# Designing a nanobody against a release factor 3 domain protein

The binder covers a surface of helix, strand and loop residues, where a few hydrophobic side chains lie among acidic and basic ones. This surface belongs to the target, peptide chain release factor 3 C-terminal domain-containing protein. All structures and outcomes here are computed predictions, with no measured affinities behind them.

Target: MPSFSPELFAYLKSTDPSQYKNFKKGVSELQEEGAVQILQSLDESKRDPILAAVGQLQFEVVQYRLQEEYGVETRLEPLGFSLARWVVEGWDALEKAGRLFNTVVVKDRWDAPVLLFKNQWNLEQVAGDCPDLKLSAIAIPPSL

Starting nanobody: EVQLVESGGGLVQAGGSLRLSCVASGIDVFIIKLAWYRQPPGNERDWVATIKRDKIEYADSVKGRFTVSRDNAKNTLYLQMNSLEPEDTATYYCWDDRRKIWGQGTLVTVSS

Numbering runs sequentially along each chain and follows no antibody scheme. Each mutant is built on, and compared with, the best design so far, called the baseline.

Mutant 1. D28R reverses a charge in the binder's CDR1 loop, where the aspartate only grazes target R99 and V105. The mutant is predicted to bind worse and is dropped. It cannot be placed reliably on the target, but repulsion from target R99 is a plausible cause.

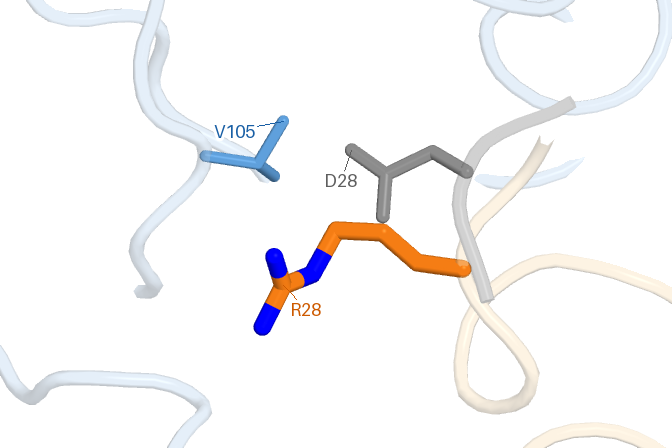
D28R near target V105, with the old side chain gray, the new one orange and target residues blue. Each close-up shows one of several predicted models, with close polar atoms joined by dashes; the discussion ignores those that don't recur across predictions.

Mutant 2. I32L/R53K changes a CDR1 isoleucine resting against target E95 and a CDR2 arginine lying on target W91. Computed binding goes down, so the starting design stays. No dependable complex emerges, and the effects of these two conservative replacements cannot be separated.

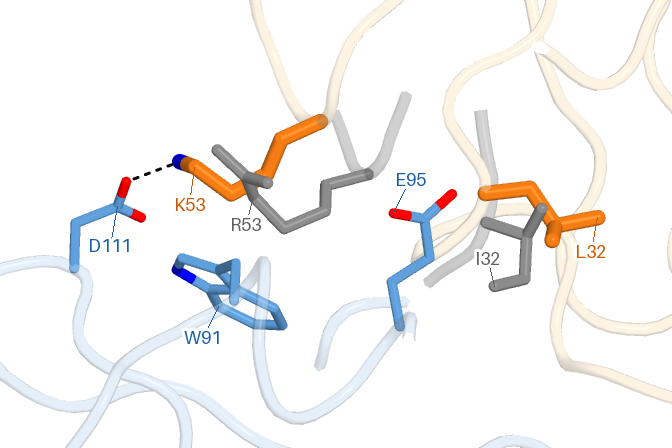
I32L/R53K with target W91, E95 and D111.

Mutant 3. F30M/D54E replaces a CDR1 phenylalanine touching target L42 and D43, and a CDR2 aspartate salt-bridged to target K107. The pair outperforms the start in silico and becomes the baseline. Both new residues keep those contacts, although E54 approaches the like charge of target D111. Binder D28 and N72 gain a salt bridge and a hydrogen bond, respectively, to target R99, while binder K52 loses its bridge to target E95. More flexible side chains may let the loops settle better, but neither replacement can be credited alone.

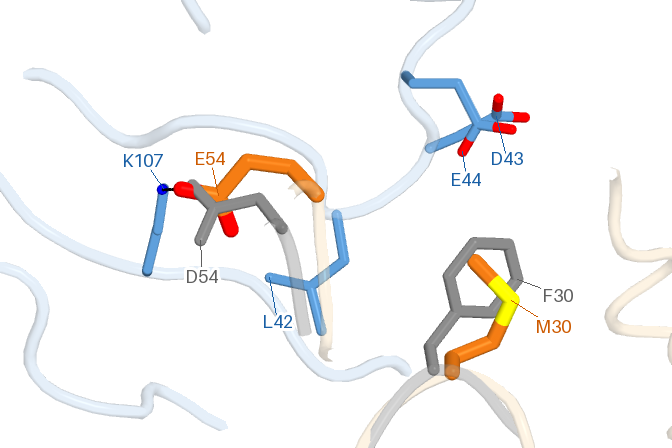
F30M/D54E with target L42, D43, E44 and K107.

Mutant 4. I32S puts a small polar residue where the CDR1 isoleucine meets target E95. This mutant is expected to be a stronger binder and is carried forward. Serine still touches E95, which gains a backbone hydrogen bond from binder K33 and packing from binder R98. Removing a branched hydrophobic group may ease the fit around this glutamate.

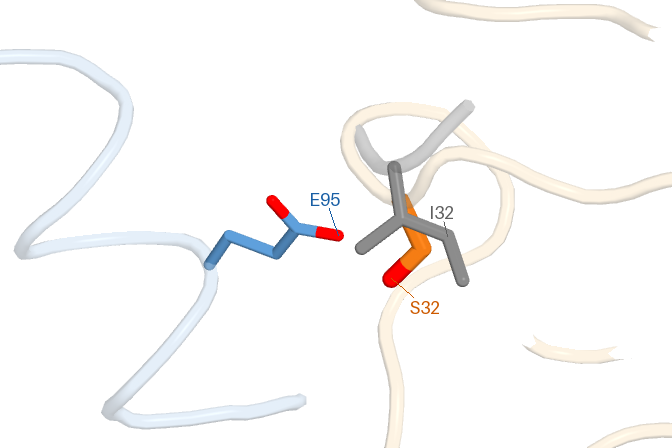
I32S beside target E95.

Mutant 5. D28N/R98K alters the CDR1 aspartate paired with target R99 and a CDR3 arginine that bridges to target D92 and E95 and lies against K96. It underperforms in silico and is discarded. N28 hardly reaches the target, and K98 keeps only the E95 bridge. Lost charge pairing or packing could be responsible, at either position.

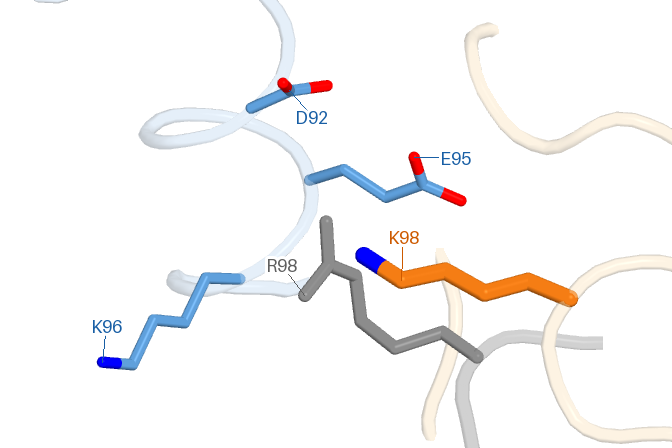
R98K with target D92, E95 and K96.

Mutant 6. I31W enlarges the CDR1 residue nestled among target W91, L94, E95 and V105. Computed binding goes down sharply, and isoleucine stays. Tryptophan touches the same residues plus L42, but binder D28, S32 and N72 lose contacts. The ring probably overfills a mostly hydrophobic pocket and displaces its neighbors.

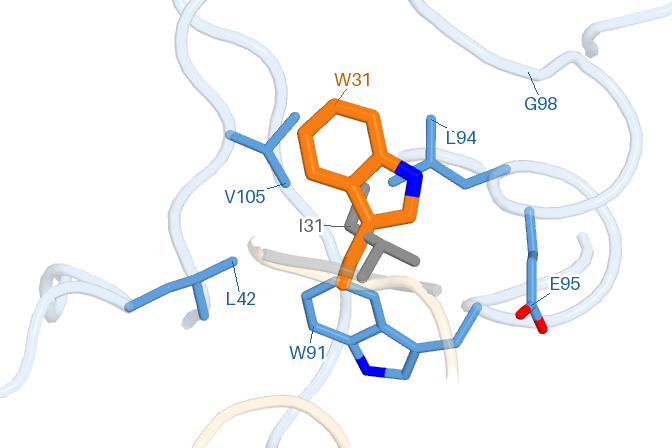
I31W among target L42, W91, L94, E95, G98 and V105.

Mutant 7. R98A truncates the CDR3 arginine that engages target D92, E95 and K96. Predicted binding is about the same, so the baseline holds. Alanine only brushes E95, while binder K52 picks up a salt bridge to target D92. Either that compensates, or the arginine's bridges bring little net benefit, as is common when charges must shed water to pair.

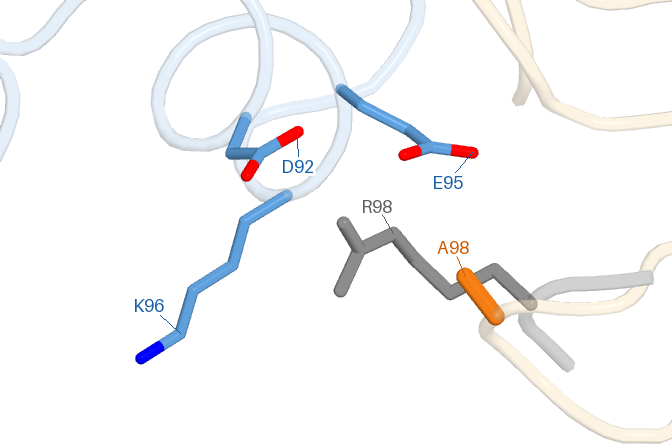
R98A with target D92, E95 and K96.

Mutant 8. S32M lengthens the CDR1 side chain touching target E95. Computed binding is essentially unchanged, and serine is retained. Methionine also rests on E95, though the hydrogen bond from binder K33 disappears. Neither small size nor that bond seems essential, perhaps because an unbranched chain can bend to fit.

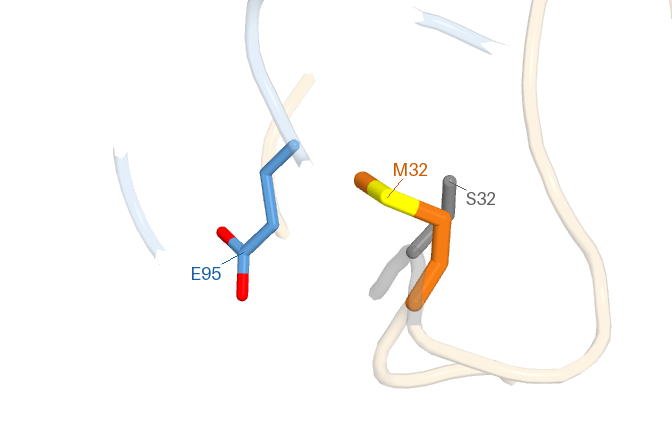
S32M beside target E95.

Mutant 9. I31E introduces a charge where the CDR1 isoleucine contacts target W91, L94, E95 and V105. The mutant is predicted to bind far worse and is set aside. Its position on the target is uncertain. Burying a carboxylate among hydrophobic groups, next to another glutamate, is likely to be costly.

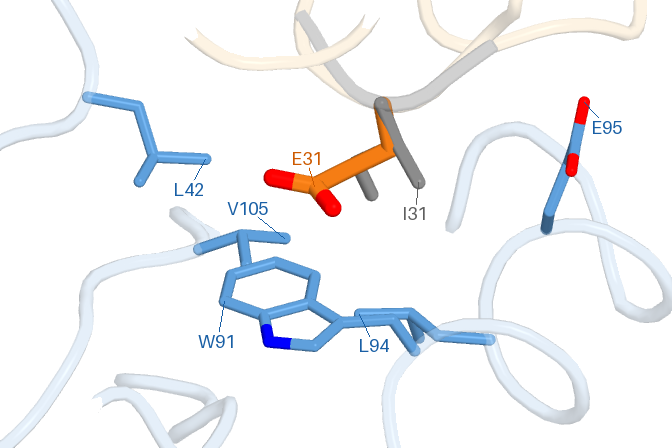
I31E, overlaid on the baseline's pose, with target L42, W91, L94, E95 and V105.

Mutant 10. M30F/I31L changes adjacent CDR1 residues, the methionine on target L42 and the isoleucine against target W91, L94, E95 and V105. The result is expected to be a weaker binder and is not kept. F30 only skims L42, L31 misses E95, and binder D28 loses its bridge to target R99. Either replacement might loosen the loop's fit.

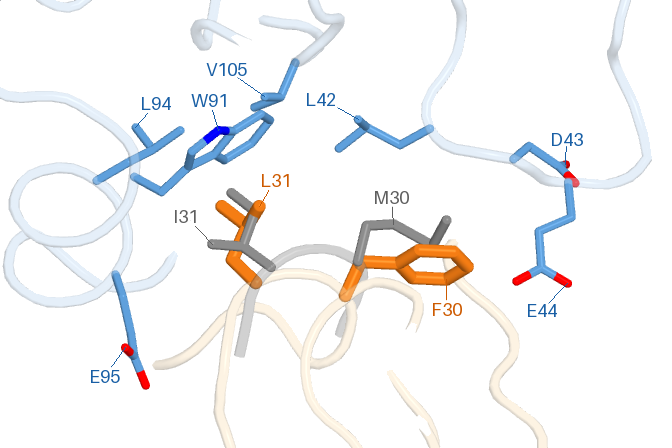
M30F/I31L with target L42, D43, E44, W91, L94, E95 and V105.

Mutant 11. R53Y replaces the CDR2 arginine that lies on target W91 and now forms a salt bridge with target D111. It underperforms the baseline in silico, so arginine remains. Tyrosine preserves the W91 contact but cannot supply the bridge, and binder I31 slips off target V105. This site appears to reward charge as well as packing.

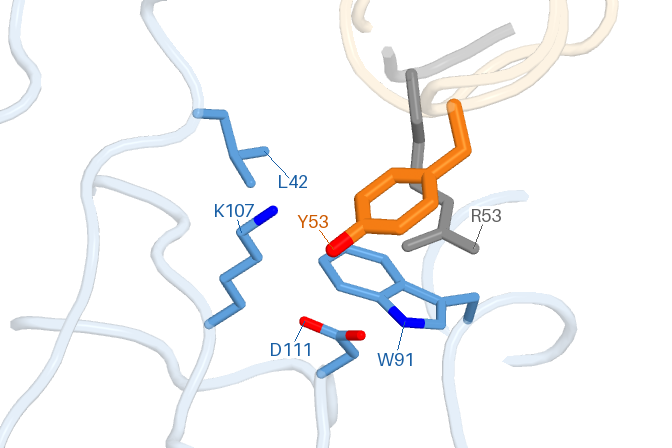
R53Y with target L42, W91, K107 and D111.

Mutant 12. S32L/R98A changes the CDR1 serine on target E95 and the CDR3 arginine on target D92, E95 and K96. Computed binding goes down steeply, and the pair is dropped. L32 touches E95, A98 makes no lasting contact, and binder K33 and R99 lose hydrogen bonds. Since R98A alone is neutral, suspicion falls on the branched leucine or on the combination.

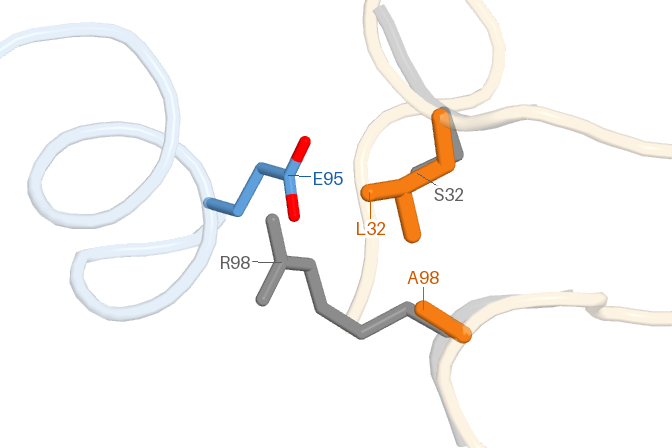
S32L/R98A near target E95, with the old binder overlaid on the new pose.

Mutant 13. G26N/S32D replaces a CDR1 glycine in faint contact with target G98 and R99, along with the serine against target E95. This mutant is predicted to bind worse, leaving the baseline in place. N26 remains peripheral, whereas D32 brings a negative charge close to E95. Repulsion is a likely explanation, although the aspartate is not tested alone.

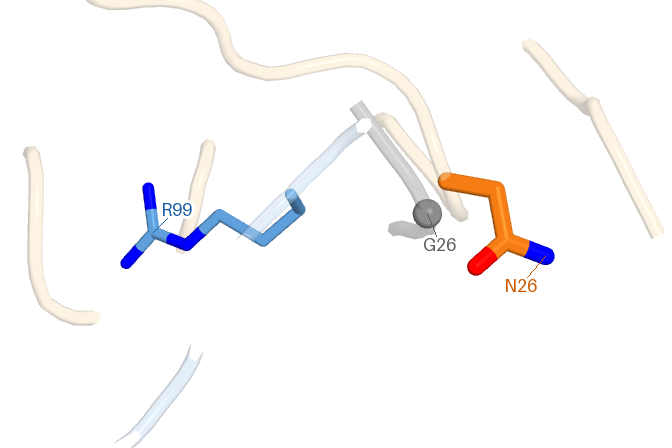
G26N near target R99.

Mutant 14. R53P puts proline into CDR2 in place of the arginine contacting target W91 and D111. It is expected to be a much weaker binder and is discarded. Proline touches W91, but the D111 bridge is gone and binder I31 loses its packing with target W91 and E95. The backbone constraint may reshape CDR2 and unseat CDR1.

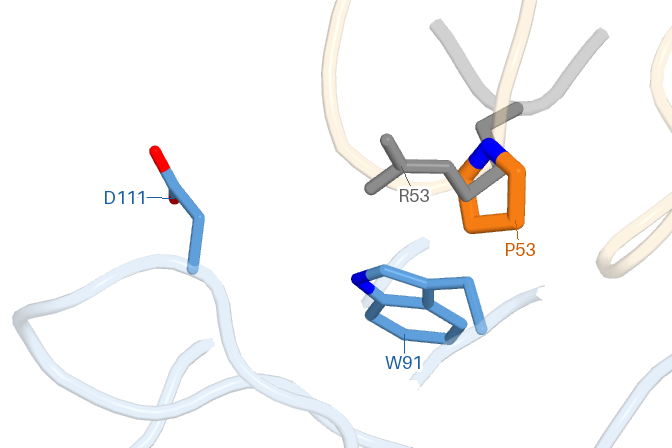
R53P with target W91 and D111.

Mutant 15. R98L places a hydrophobic residue where the CDR3 arginine bridges to target D92 and E95 and lies along E95 and K96. Computed binding goes up, making this the new baseline. Leucine keeps the packing, and binder K52 pairs with target D92, although binder D28 and N72 lose their contacts with target R99. Alanine allows the same K52 bridge without a gain, so the benefit probably comes from leucine covering the hydrocarbon stems of E95 and K96 without bringing a positive charge near that lysine.

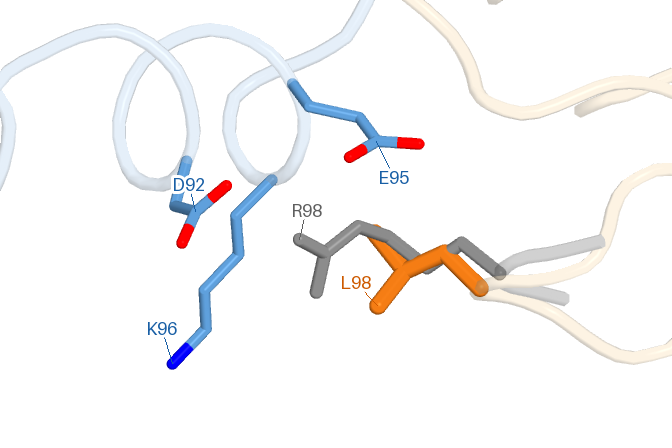
R98L with target D92, E95 and K96.

Mutant 16. I27Y/R53W installs aromatics at a CDR1 position that scarcely meets target R99 and at the CDR2 arginine that contacts target W91 and D111, close to K107. It underperforms badly in silico and is not retained. There is no trustworthy structure to explain why, though added bulk and loss of the D111 bridge are candidates.

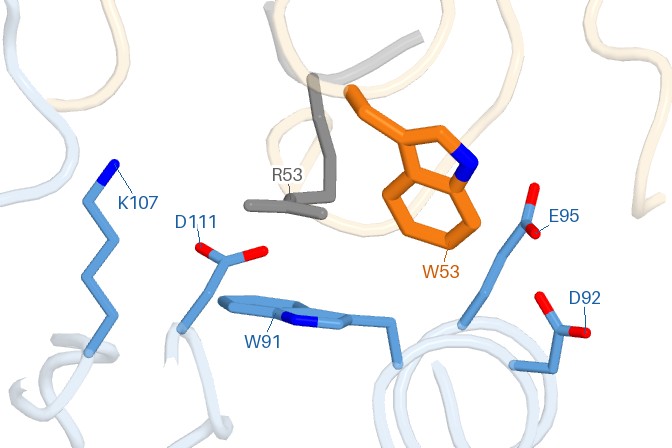
R53W, overlaid on the baseline's pose, with target W91, D92, E95, K107 and D111.

Mutant 17. I31L moves the branch point of the CDR1 side chain seated among target W91, L94, E95 and V105. The mutant is predicted to bind worse, so isoleucine stays. Leucine loses E95 while keeping the other contacts, as in mutant 10. Because the two residues are isomers, the pocket appears sensitive to shape.

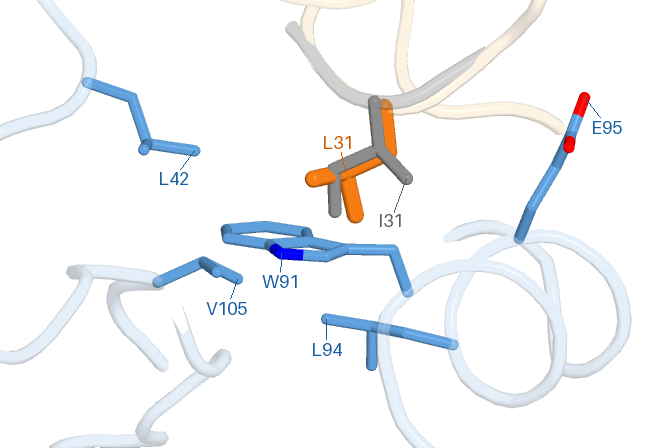
I31L with target L42, W91, L94, E95 and V105.

The best design overall is mutant 15, which carries F30M/I32S/D54E/R98L. It has a confidently modelled interface and is predicted to bind far better than the start.

Final nanobody: EVQLVESGGGLVQAGGSLRLSCVASGIDVMISKLAWYRQPPGNERDWVATIKREKIEYADSVKGRFTVSRDNAKNTLYLQMNSLEPEDTATYYCWDDLRKIWGQGTLVTVSS

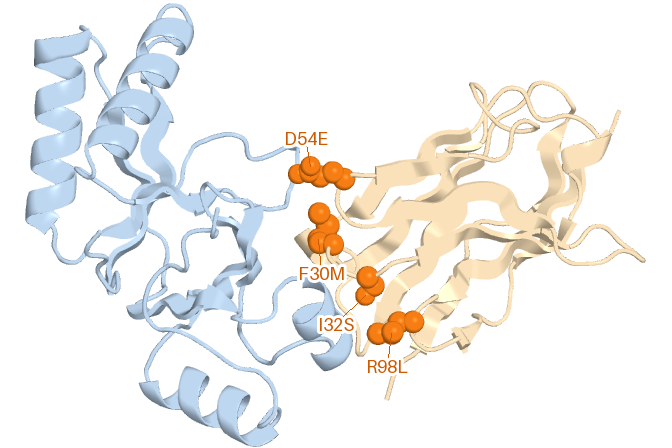
The final complex, with the target pale blue, the binder pale orange and side chains that differ from the start as orange spheres.

The predictions favor a binder anchored by isoleucine at 31, fitted against target W91, L94, E95 and V105, and arginine at 53, which combines packing on W91 with a bridge to D111. Along the target helix bearing E95 and K96, they favor leucine at binder position 98 and an uncharged, unbranched residue, serine or methionine, at 32. Binder M30 on target L42 and binder E54 opposite target K107 are supported as a pair. In the final model, binder K52 also bridges to target D92 and E95, and binder R70 to target E44.

The same predictions argue against bulk, negative charge or altered branching at binder position 31, against giving up arginine at 53, and against arginine at 28. Aspartate and leucine at 32 also look unfavorable, though that evidence comes only from double replacements.